# Editing a nanobody against Klebsiella pectinesterase

The target is pectinesterase from Klebsiella: MTNSGVQNRLQVNRQTRTLVSNSYIEGDVDIVSGRGAVVFDNTDFRVVNSRTQKEGYVFAPATLKSVTYGFLAINSRFTASGDNVAQLGRSLDVDGNTNGQVVIRDSVINEGFNIAKPWADAVGSNRPFSGNTGTAGCQRQPAA

The starting nanobody, numbered sequentially: EVQLVESGGGLVQAGGSLRLSCVASGITISDDLVAWYRQPPGNERDWVATIYEDTKGYADSVKGRFTVSRDNAKNTLYLQMNSLEPEDTATYYCWDSYVEIWGQGTLVTVSS

Predicted complex (target, then binder):
């Protein structure tokens, strides 16, 4: 799937694996969510501050425990409109069968994303983020 | 304007039942994680129940007594509360994950 220049809200189907490449995705909250798995390759993610006084989030997995993987981004770029105004993700935690996972590899992440706490606490059932999160081989850049 | 409006609260005797409603306007909540929270007098807000897609989750204290549901045609979230106890006395709020807003709340008072 490829998108350009519009606020997006992508729901990842529980029964499918999705590949998105060479795309530009922007939004403010839970831009990518759902119960399935997705890989992003060579994709630009931009968090816009369309809601004053609101922290932004790119990923909001609710991936089922039965799904082996979750959300992966590689060779991608993450920007936000300001310094420390966004987090990379938070889990949408519904029940004990949820295991949200987000991995970002070999990507560029600007300073619009909180360096000290890049992943937010889960929302829903008061459980901590239950899946794997991480960044590997990534560079941090000043906010554009 | 985006709003969540709760209703259905009131005074009820222990063992009784109530059904709360939360009507959303200005947004469609069908694809969001939506939840009920409650704030007992003088205490912090506590999670009660959550619905996302067709999956429902409940706090241990309400499991078996409360049922969350959603009517997408009416853009409305419900909480059916049965076997009410005095400890259920609180202001009940609905919350939508995508817009991250709260309703004004509806007061439930359970008398012994």
């Amino acid at each position: 799937m490829t998108n350009s220049g519009v606020q997006n809200r992508l729901q990842v189907n529980r029964q499918t694996r999705t590949l998105v490449s060479n795309s530009y995705i922007e939004g403010d909250v839970d831009i990518v969510s759902g119960r399935g798995a997705v890989v992003f390759d060579n994709t630009d993610f931009r968090v816009v501050n369309s809601r004053t006084q609101k922290e932004g989030y790119v990923f909001a997995p609710a991936t089922l425990k039965s799904v082996t993987y979750g959300f992966l981004a590689i060779n991608s770029r993450f920007t936000a409109s300001g310094d420390n105004v966004a987090q990379l993700g938070r889990s949408l935690d519904v029940d004990g069968n949820t295991n949200g996972q987000v991995v970002i590899r070999d990507s560029v992440i600007n300073e619009g994303f909180n360096i000290a706490k890049p992943w937010a606490d889960a929302v829903g059932s008061n459980r901590p983020f239950s899946g794997n999160t991480g960044t590997a081989g990534c560079q941090r850049q000043p906010a554009a | 304007e985006v709003q969540l409006v709760e209703s259905g609260g009131g005074l009820v005797q222990a063992g009784g039942s109530l059904r709360l409603s939360c009507v959303a306007s200005g947004i469609t909540i069908s694809d969001d994680l939506v939840a009920w929270y409650r704030q007992p007098p003088g205490n912090e807000r506590d999670w009660v129940a959550t619905i996302y897609e067709d999956t429902k989750g409940y706090a241990d204290s309400v499991k078996g007594r409360f049922t969350v549901s959603r009517d997408n045609a009416k853009n409305t979230l419900y909480l059916q509360m049965n076997s009410l106890e005095p400890e259920d006395t609180a202001t009940y709020y609905c919350w939508d994950s995508y817009v991250e807003i709260w309703g004004q709340g509806t007061l439930v008072t359970v008398s012994s």

All structures and outcomes here are computed, and none has been confirmed by experiment.

## Round 1: L33K, Y52N, D54Q

Binder L33 and Y52 both touch target L92, while D54 pairs with target R14. How does the variant's affinity compare with the starting baseline's?

Prediction: It falls far short, with no reliable pose. Losing both hydrophobic packing and a salt bridge may be responsible.

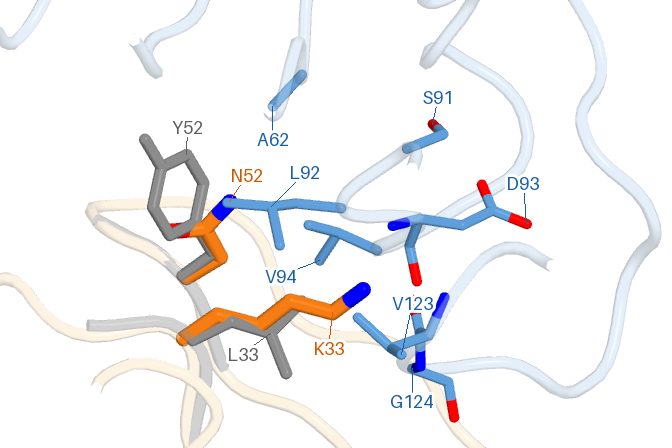
Y52N and L33K overlaid on the earlier pose near target L92 and V94, with old side chains gray, new ones orange and target residues blue. In every panel, a dashed line is a polar contact in that particular model; only those that persist from model to model count as bonds in the text.

## Round 2: G57S

Binder G57, in CDR2, only grazes target V94. How does serine affect binding?

Prediction: It outperforms the baseline and replaces it. S57 hydrogen-bonds to target V94's backbone and rests against target D95, apparently outweighing contacts lost by binder W47 and T50.

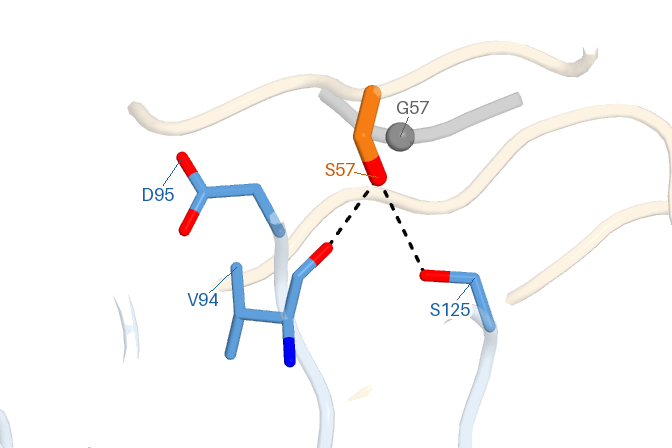
G57S beside target V94 and D95.

## Round 3: Y52N, S97F, Y98P

Binder Y52 hydrogen-bonds to target Q11, S33 and G34. In CDR3, S97's backbone bonds to target R90, and Y98 bonds to target D28. Is binding compromised?

Prediction: Yes, severely. No dependable pose emerges, perhaps because two tyrosines vanish and proline constrains CDR3.

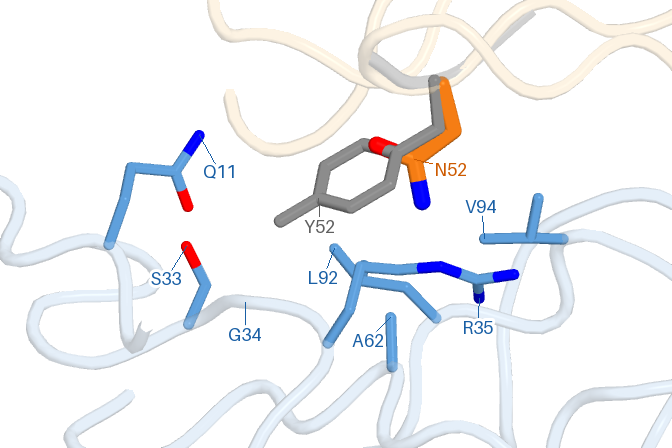
Y52N overlaid on the earlier pose near target R35 and L92.

## Round 4: G26L, Y52W, S97K, V99I

Binder G26 brushes target R51, Y52 nestles against target A62, S97 bonds to target R90, and V99 touches target T52. Does the binder become less sticky?

Prediction: Yes, much less, and its placement is uncertain. Tryptophan may be too bulky, or lysine repelled by target R90.

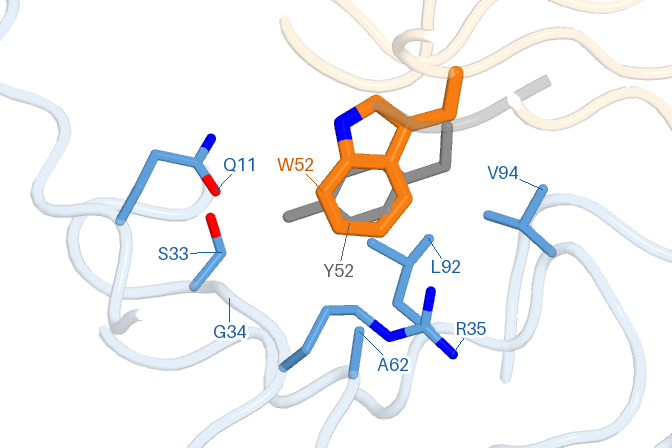
Y52W near target A62, L92 and V94.

## Round 5: T28Q, T50H, Y52I, W95A

Binder T28 has no lasting contact and T50 only faint ones, while Y52 leans on target L92 and W95 on target V123. Would these edits make a poorer binder?

Prediction: Yes, a far poorer one, without a convincing pose. Removing two aromatic rings plausibly costs too much packing.

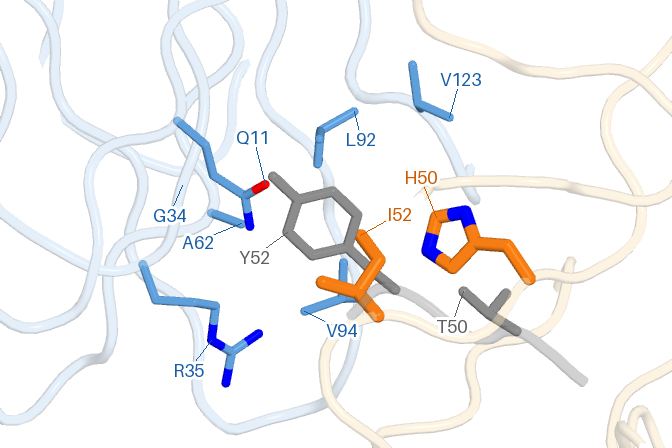
Y52I and T50H near target L92 and V94.

## Round 6: D31P, D32R, S57N

Binder D31 bonds through its backbone to target Q11, D32 pairs with target R9, and S57 bonds to target V94. Does binding strengthen or weaken?

Prediction: It weakens greatly. N57 preserves serine's contacts, so suspicion falls on CDR1. P31 loses the backbone bond, and R32 trades the salt bridge for a hydrogen bond to target Q7.

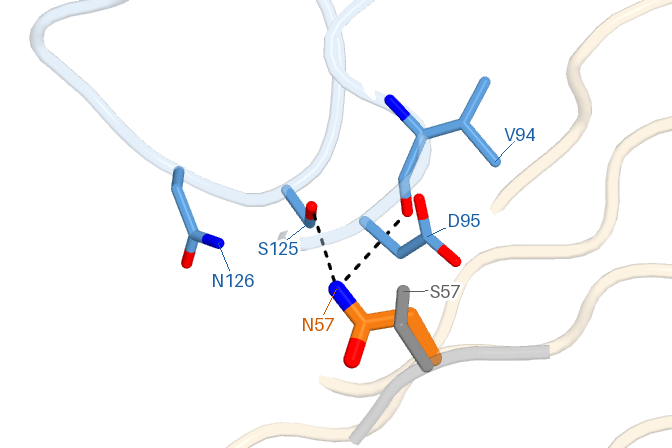
S57N beside target V94 and D95.

## Round 7: Y52R, S57V, E100R

Binder Y52 lies against target R35, S57 bonds to target V94, and E100 pairs with target R90. How does affinity compare with the baseline's?

Prediction: It falls far short, and no pose is trustworthy. Both new arginines would face target arginines, which suggests repulsion.

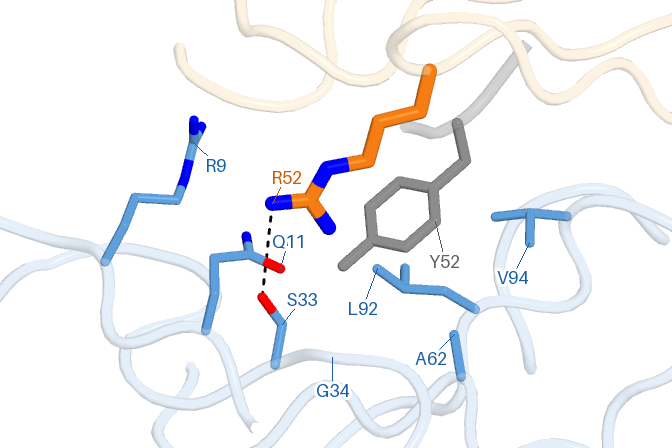
Y52R near target Q11, A62 and L92.

## Round 8: D31Q, T50P, Y52Q, E100F

Binder D31 and Y52 bond to target Q11, T50 skims target V94, and E100 pairs with target R90. What is the effect on binding?

Prediction: The variant badly underperforms, with no settled pose. The missing ring, the lost salt bridge and proline's distortion of a strand could each contribute.

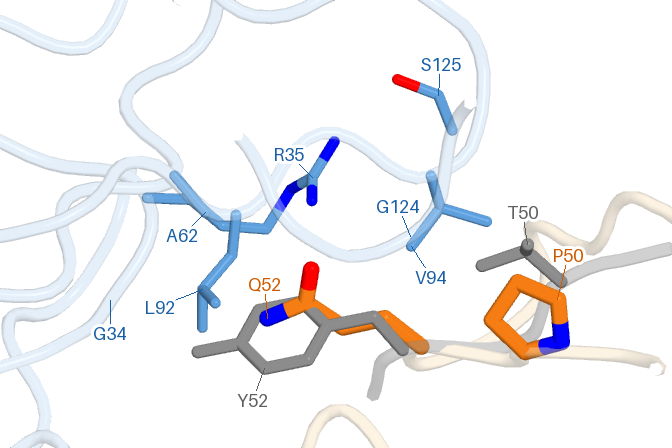
Y52Q and T50P near target L92 and V94.

## Round 9: D31T, E53Q, Y98R, V99F

Binder D31 bonds to target Q11, E53 grazes target R35, Y98 bonds to target D28, and V99 touches target T52. Is binding compromised?

Prediction: No, it strengthens, and this becomes the baseline. T31 hydrogen-bonds to target R9, and Q53 settles against target R35. R98 pairs with target D28 and bonds to target V29's backbone, despite the like charges of target R9 and R51 nearby. F99 spreads across target V29, R51 and T52. These gains seem to outweigh binder S57's lost contacts, though no single edit can be credited.

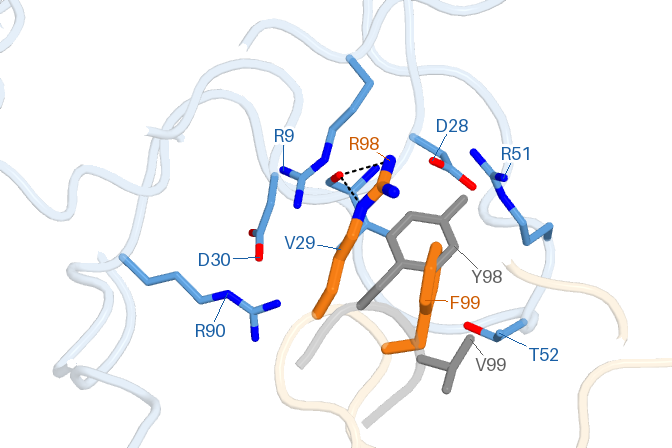
Y98R and V99F among target D28, V29, R51 and T52.

## Round 10: S30E

Binder S30, in CDR1, has no persistent target contact. Does glutamate make the binder less sticky?

Prediction: Yes, less sticky. E30 makes no steady contact either, but binder T31 loses its backbone bond to target R9, and R98 its salt bridge. The effect seems indirect.

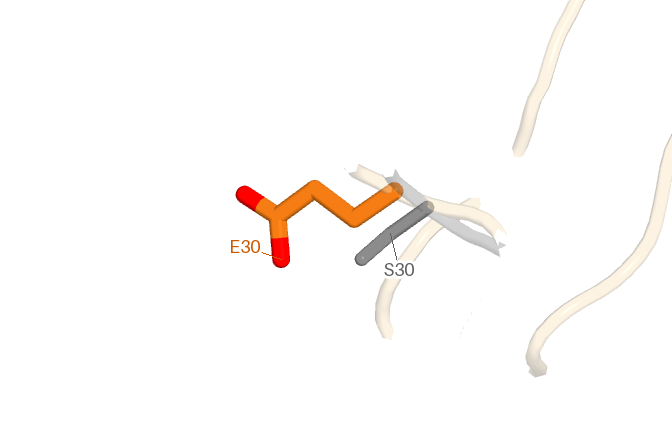
S30E, with no target residue close enough to draw.

## Round 11: L33I

Binder L33 sits against target L92, V94 and G124. Would isoleucine make a poorer binder?

Prediction: Yes, a poorer one. I33 keeps the first two contacts but misses target G124, and some polar bonds elsewhere disappear. Branching nearer the backbone probably fits this spot less well.

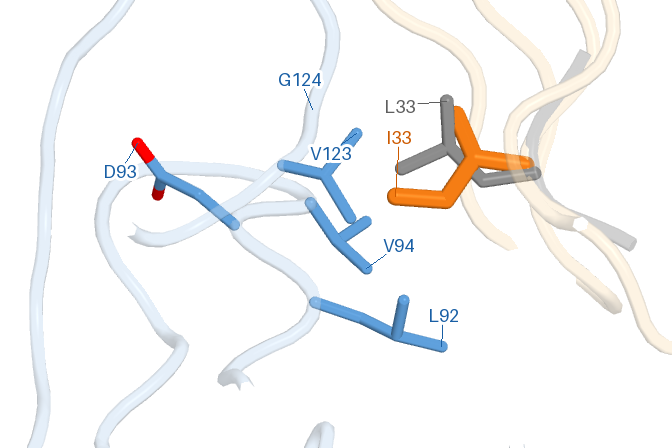
L33I near target L92, V94 and G124.

## Round 12: T28D, T31D, D32N

Binder T28 makes no steady contact, T31 hydrogen-bonds to target R9, and D32 forms a salt bridge with it. Does binding strengthen or weaken?

Prediction: Neither; it stays about the same, and the baseline stands. Binder D28 remains unengaged, D31 keeps the backbone bond, and N32 hydrogen-bonds to target R9. The salt bridge appears dispensable in this combination.

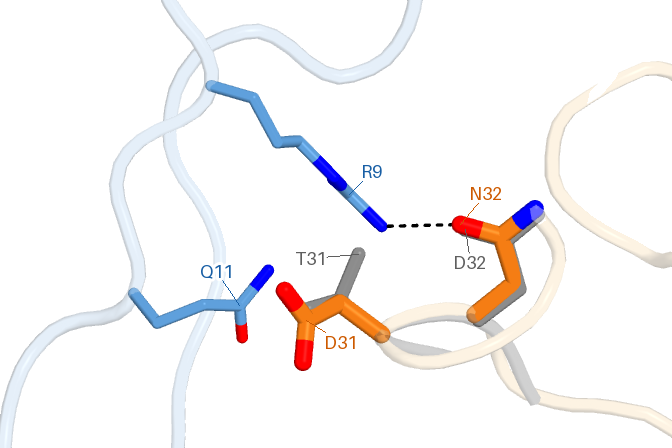
T31D and D32N beside target R9 and Q11.

## Round 13: T28D, D32N, S57L

Binder T28 is unengaged, D32 pairs with target R9, and S57 now only brushes target V94 and D95. How does affinity compare with the baseline's?

Prediction: It outperforms the baseline and is carried forward. N32 bonds to target R9, and L57 lies against target D95. Compared with round 12, the gain may come from leucine's packing, from keeping T31, or both.

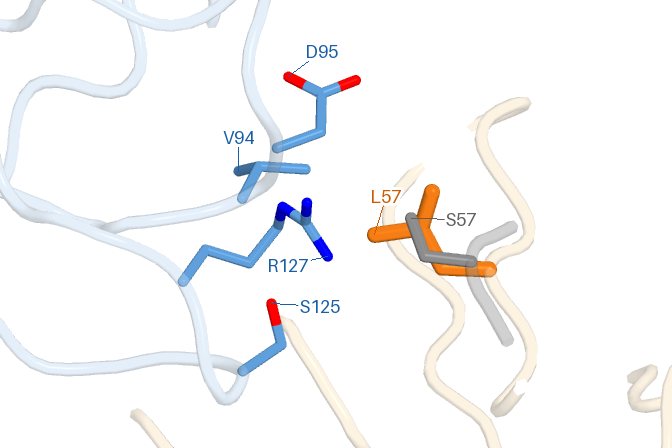
S57L near target V94 and D95.

## Round 14: T31D, L57G, R98Y, F99V

Binder T31 bonds to target R9, L57 touches target D95, and R98 and F99 both cover target V29. How does restoring the starting residues affect binding?

Prediction: The variant underperforms by a wide margin. Y98 bonds to target D28 and R51, but D31 and G57 hardly reach the target, and V99 keeps only target T52. Those combined losses probably dominate.

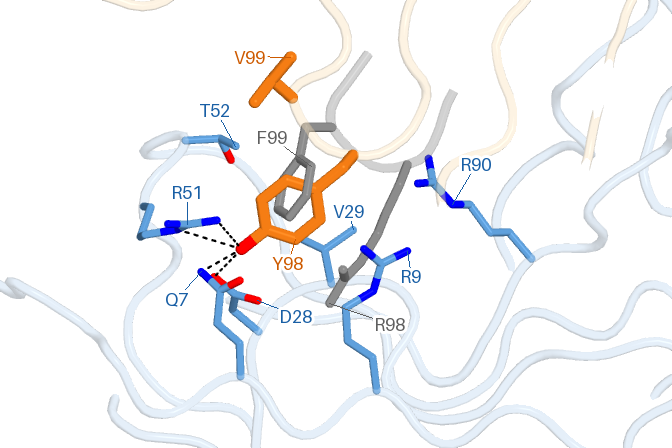
R98Y and F99V near target D28, V29 and R51.

## Round 15: L33N, Y52R, F99D, E100K

Binder L33 and Y52 cover target L92 and V94, F99 covers target V29, and E100 pairs with target R90. Is binding compromised?

Prediction: Yes, drastically, leaving no credible pose. Polar groups replace three packing side chains, and lysine likely repels target R90.

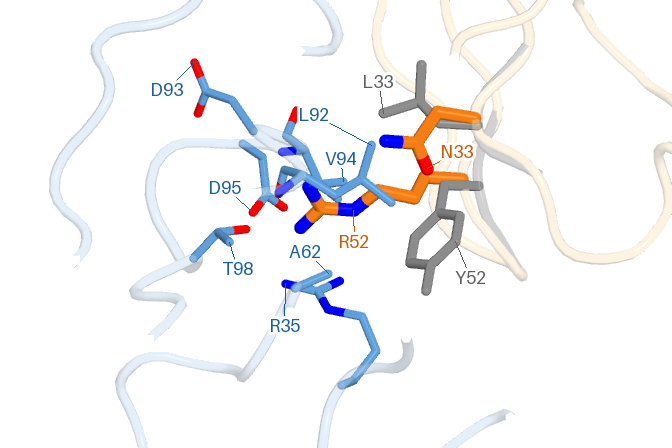
Y52R and L33N overlaid on the earlier pose near target L92 and V94.

## Round 16: N32V

Binder N32 hydrogen-bonds to target R9. Does valine make the binder less sticky?

Prediction: Yes, far less, with no reliable placement. Unlike aspartate or asparagine, valine has no side-chain oxygen to offer that arginine, which may explain the drop.

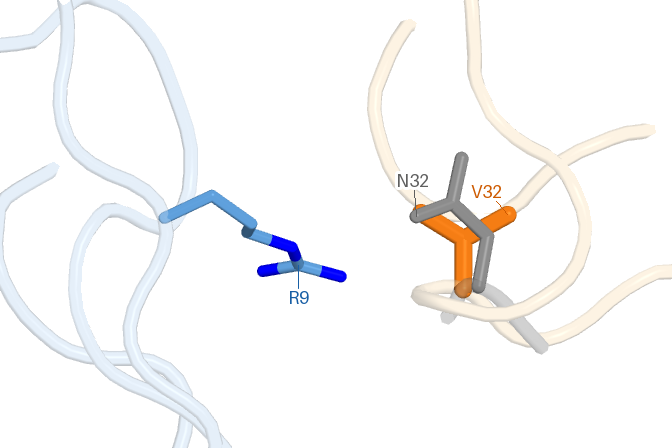
N32V overlaid on the earlier pose beside target R9.

## Round 17: I27F, L33K, Y52M, I101R

Binder I27 touches target R51, L33 and Y52 share target L92 and V94, and I101 grazes target K54. Would these edits make a poorer binder?

Prediction: Yes, a much poorer one, whose pose is unresolved. Lysine probably suits the hydrophobic patch badly, though any of the edits could contribute.

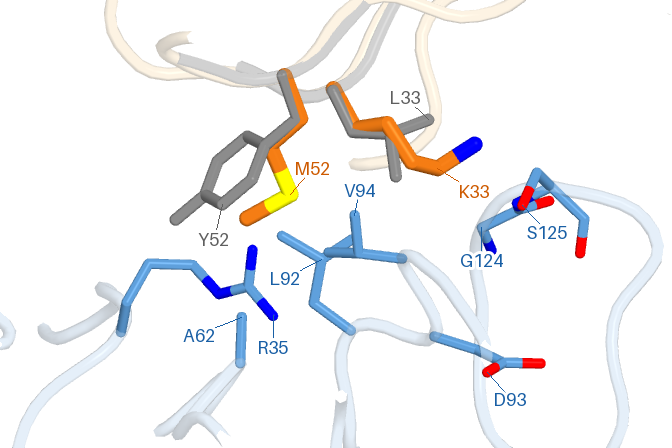
Y52M and L33K overlaid on the earlier pose near target L92 and V94.

## Round 18: L33V, S97D, R98L, I101V

Binder L33 reaches target G124, R98 bonds to target V29's backbone, and S97 and I101 make only glancing contacts. Does binding strengthen or weaken?

Prediction: It weakens sharply, with no dependable pose. Valine's shorter reach and the loss of arginine's polar side chain are plausible causes.

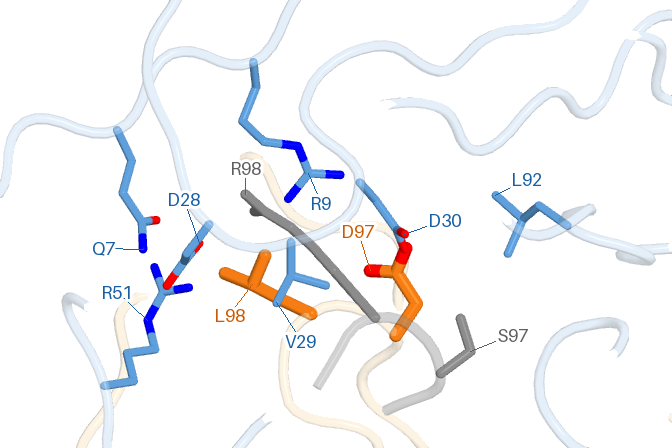
R98L and S97D near target R9, D28 and V29.

## What this target wants

The best design comes from round 13 and is predicted to bind far better than the start. It carries T28D, D31T, D32N, E53Q, G57L, Y98R and V99F: EVQLVESGGGLVQAGGSLRLSCVASGIDISTNLVAWYRQPPGNERDWVATIYQDTKLYADSVKGRFTVSRDNAKNTLYLQMNSLEPEDTATYYCWDSRFEIWGQGTLVTVSS

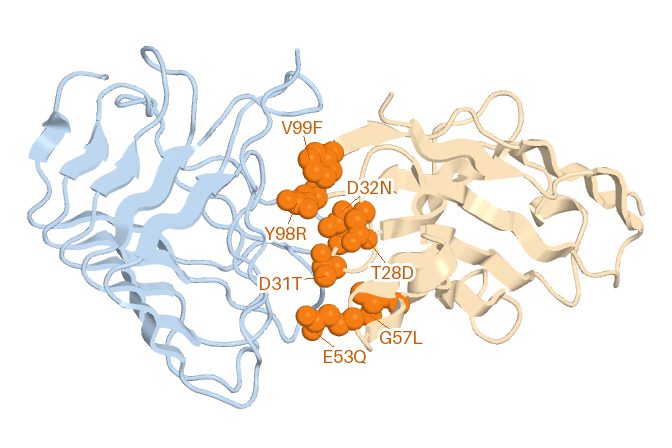
The final complex, with the target pale blue, the binder pale orange and side chains that differ from the start as orange spheres.

The predictions favor binder L33 and Y52 against the hydrophobic patch at target L92 and V94. Even isoleucine does worse at 33. Every variant lacking Y52 fares far worse, although each carries other edits too.

Target R9 appears to want hydrogen-bonding partners, such as binder T31 and either asparagine or aspartate at 32. In CDR2, serine improves on glycine at 57, and the best design places leucine there. In CDR3, the favored combination has R98 bonding to target V29's backbone, aromatic F99 spanning target V29, R51 and T52, and W95 against target V123. Acidic binder D54 and E100 keep their salt bridges to target R14 and R90, though neither is tested alone.

The predictions argue against valine at binder position 32 and glutamate at 30. More tentatively, they discourage polar replacements at 33, prolines at the interface and positive charge at 100.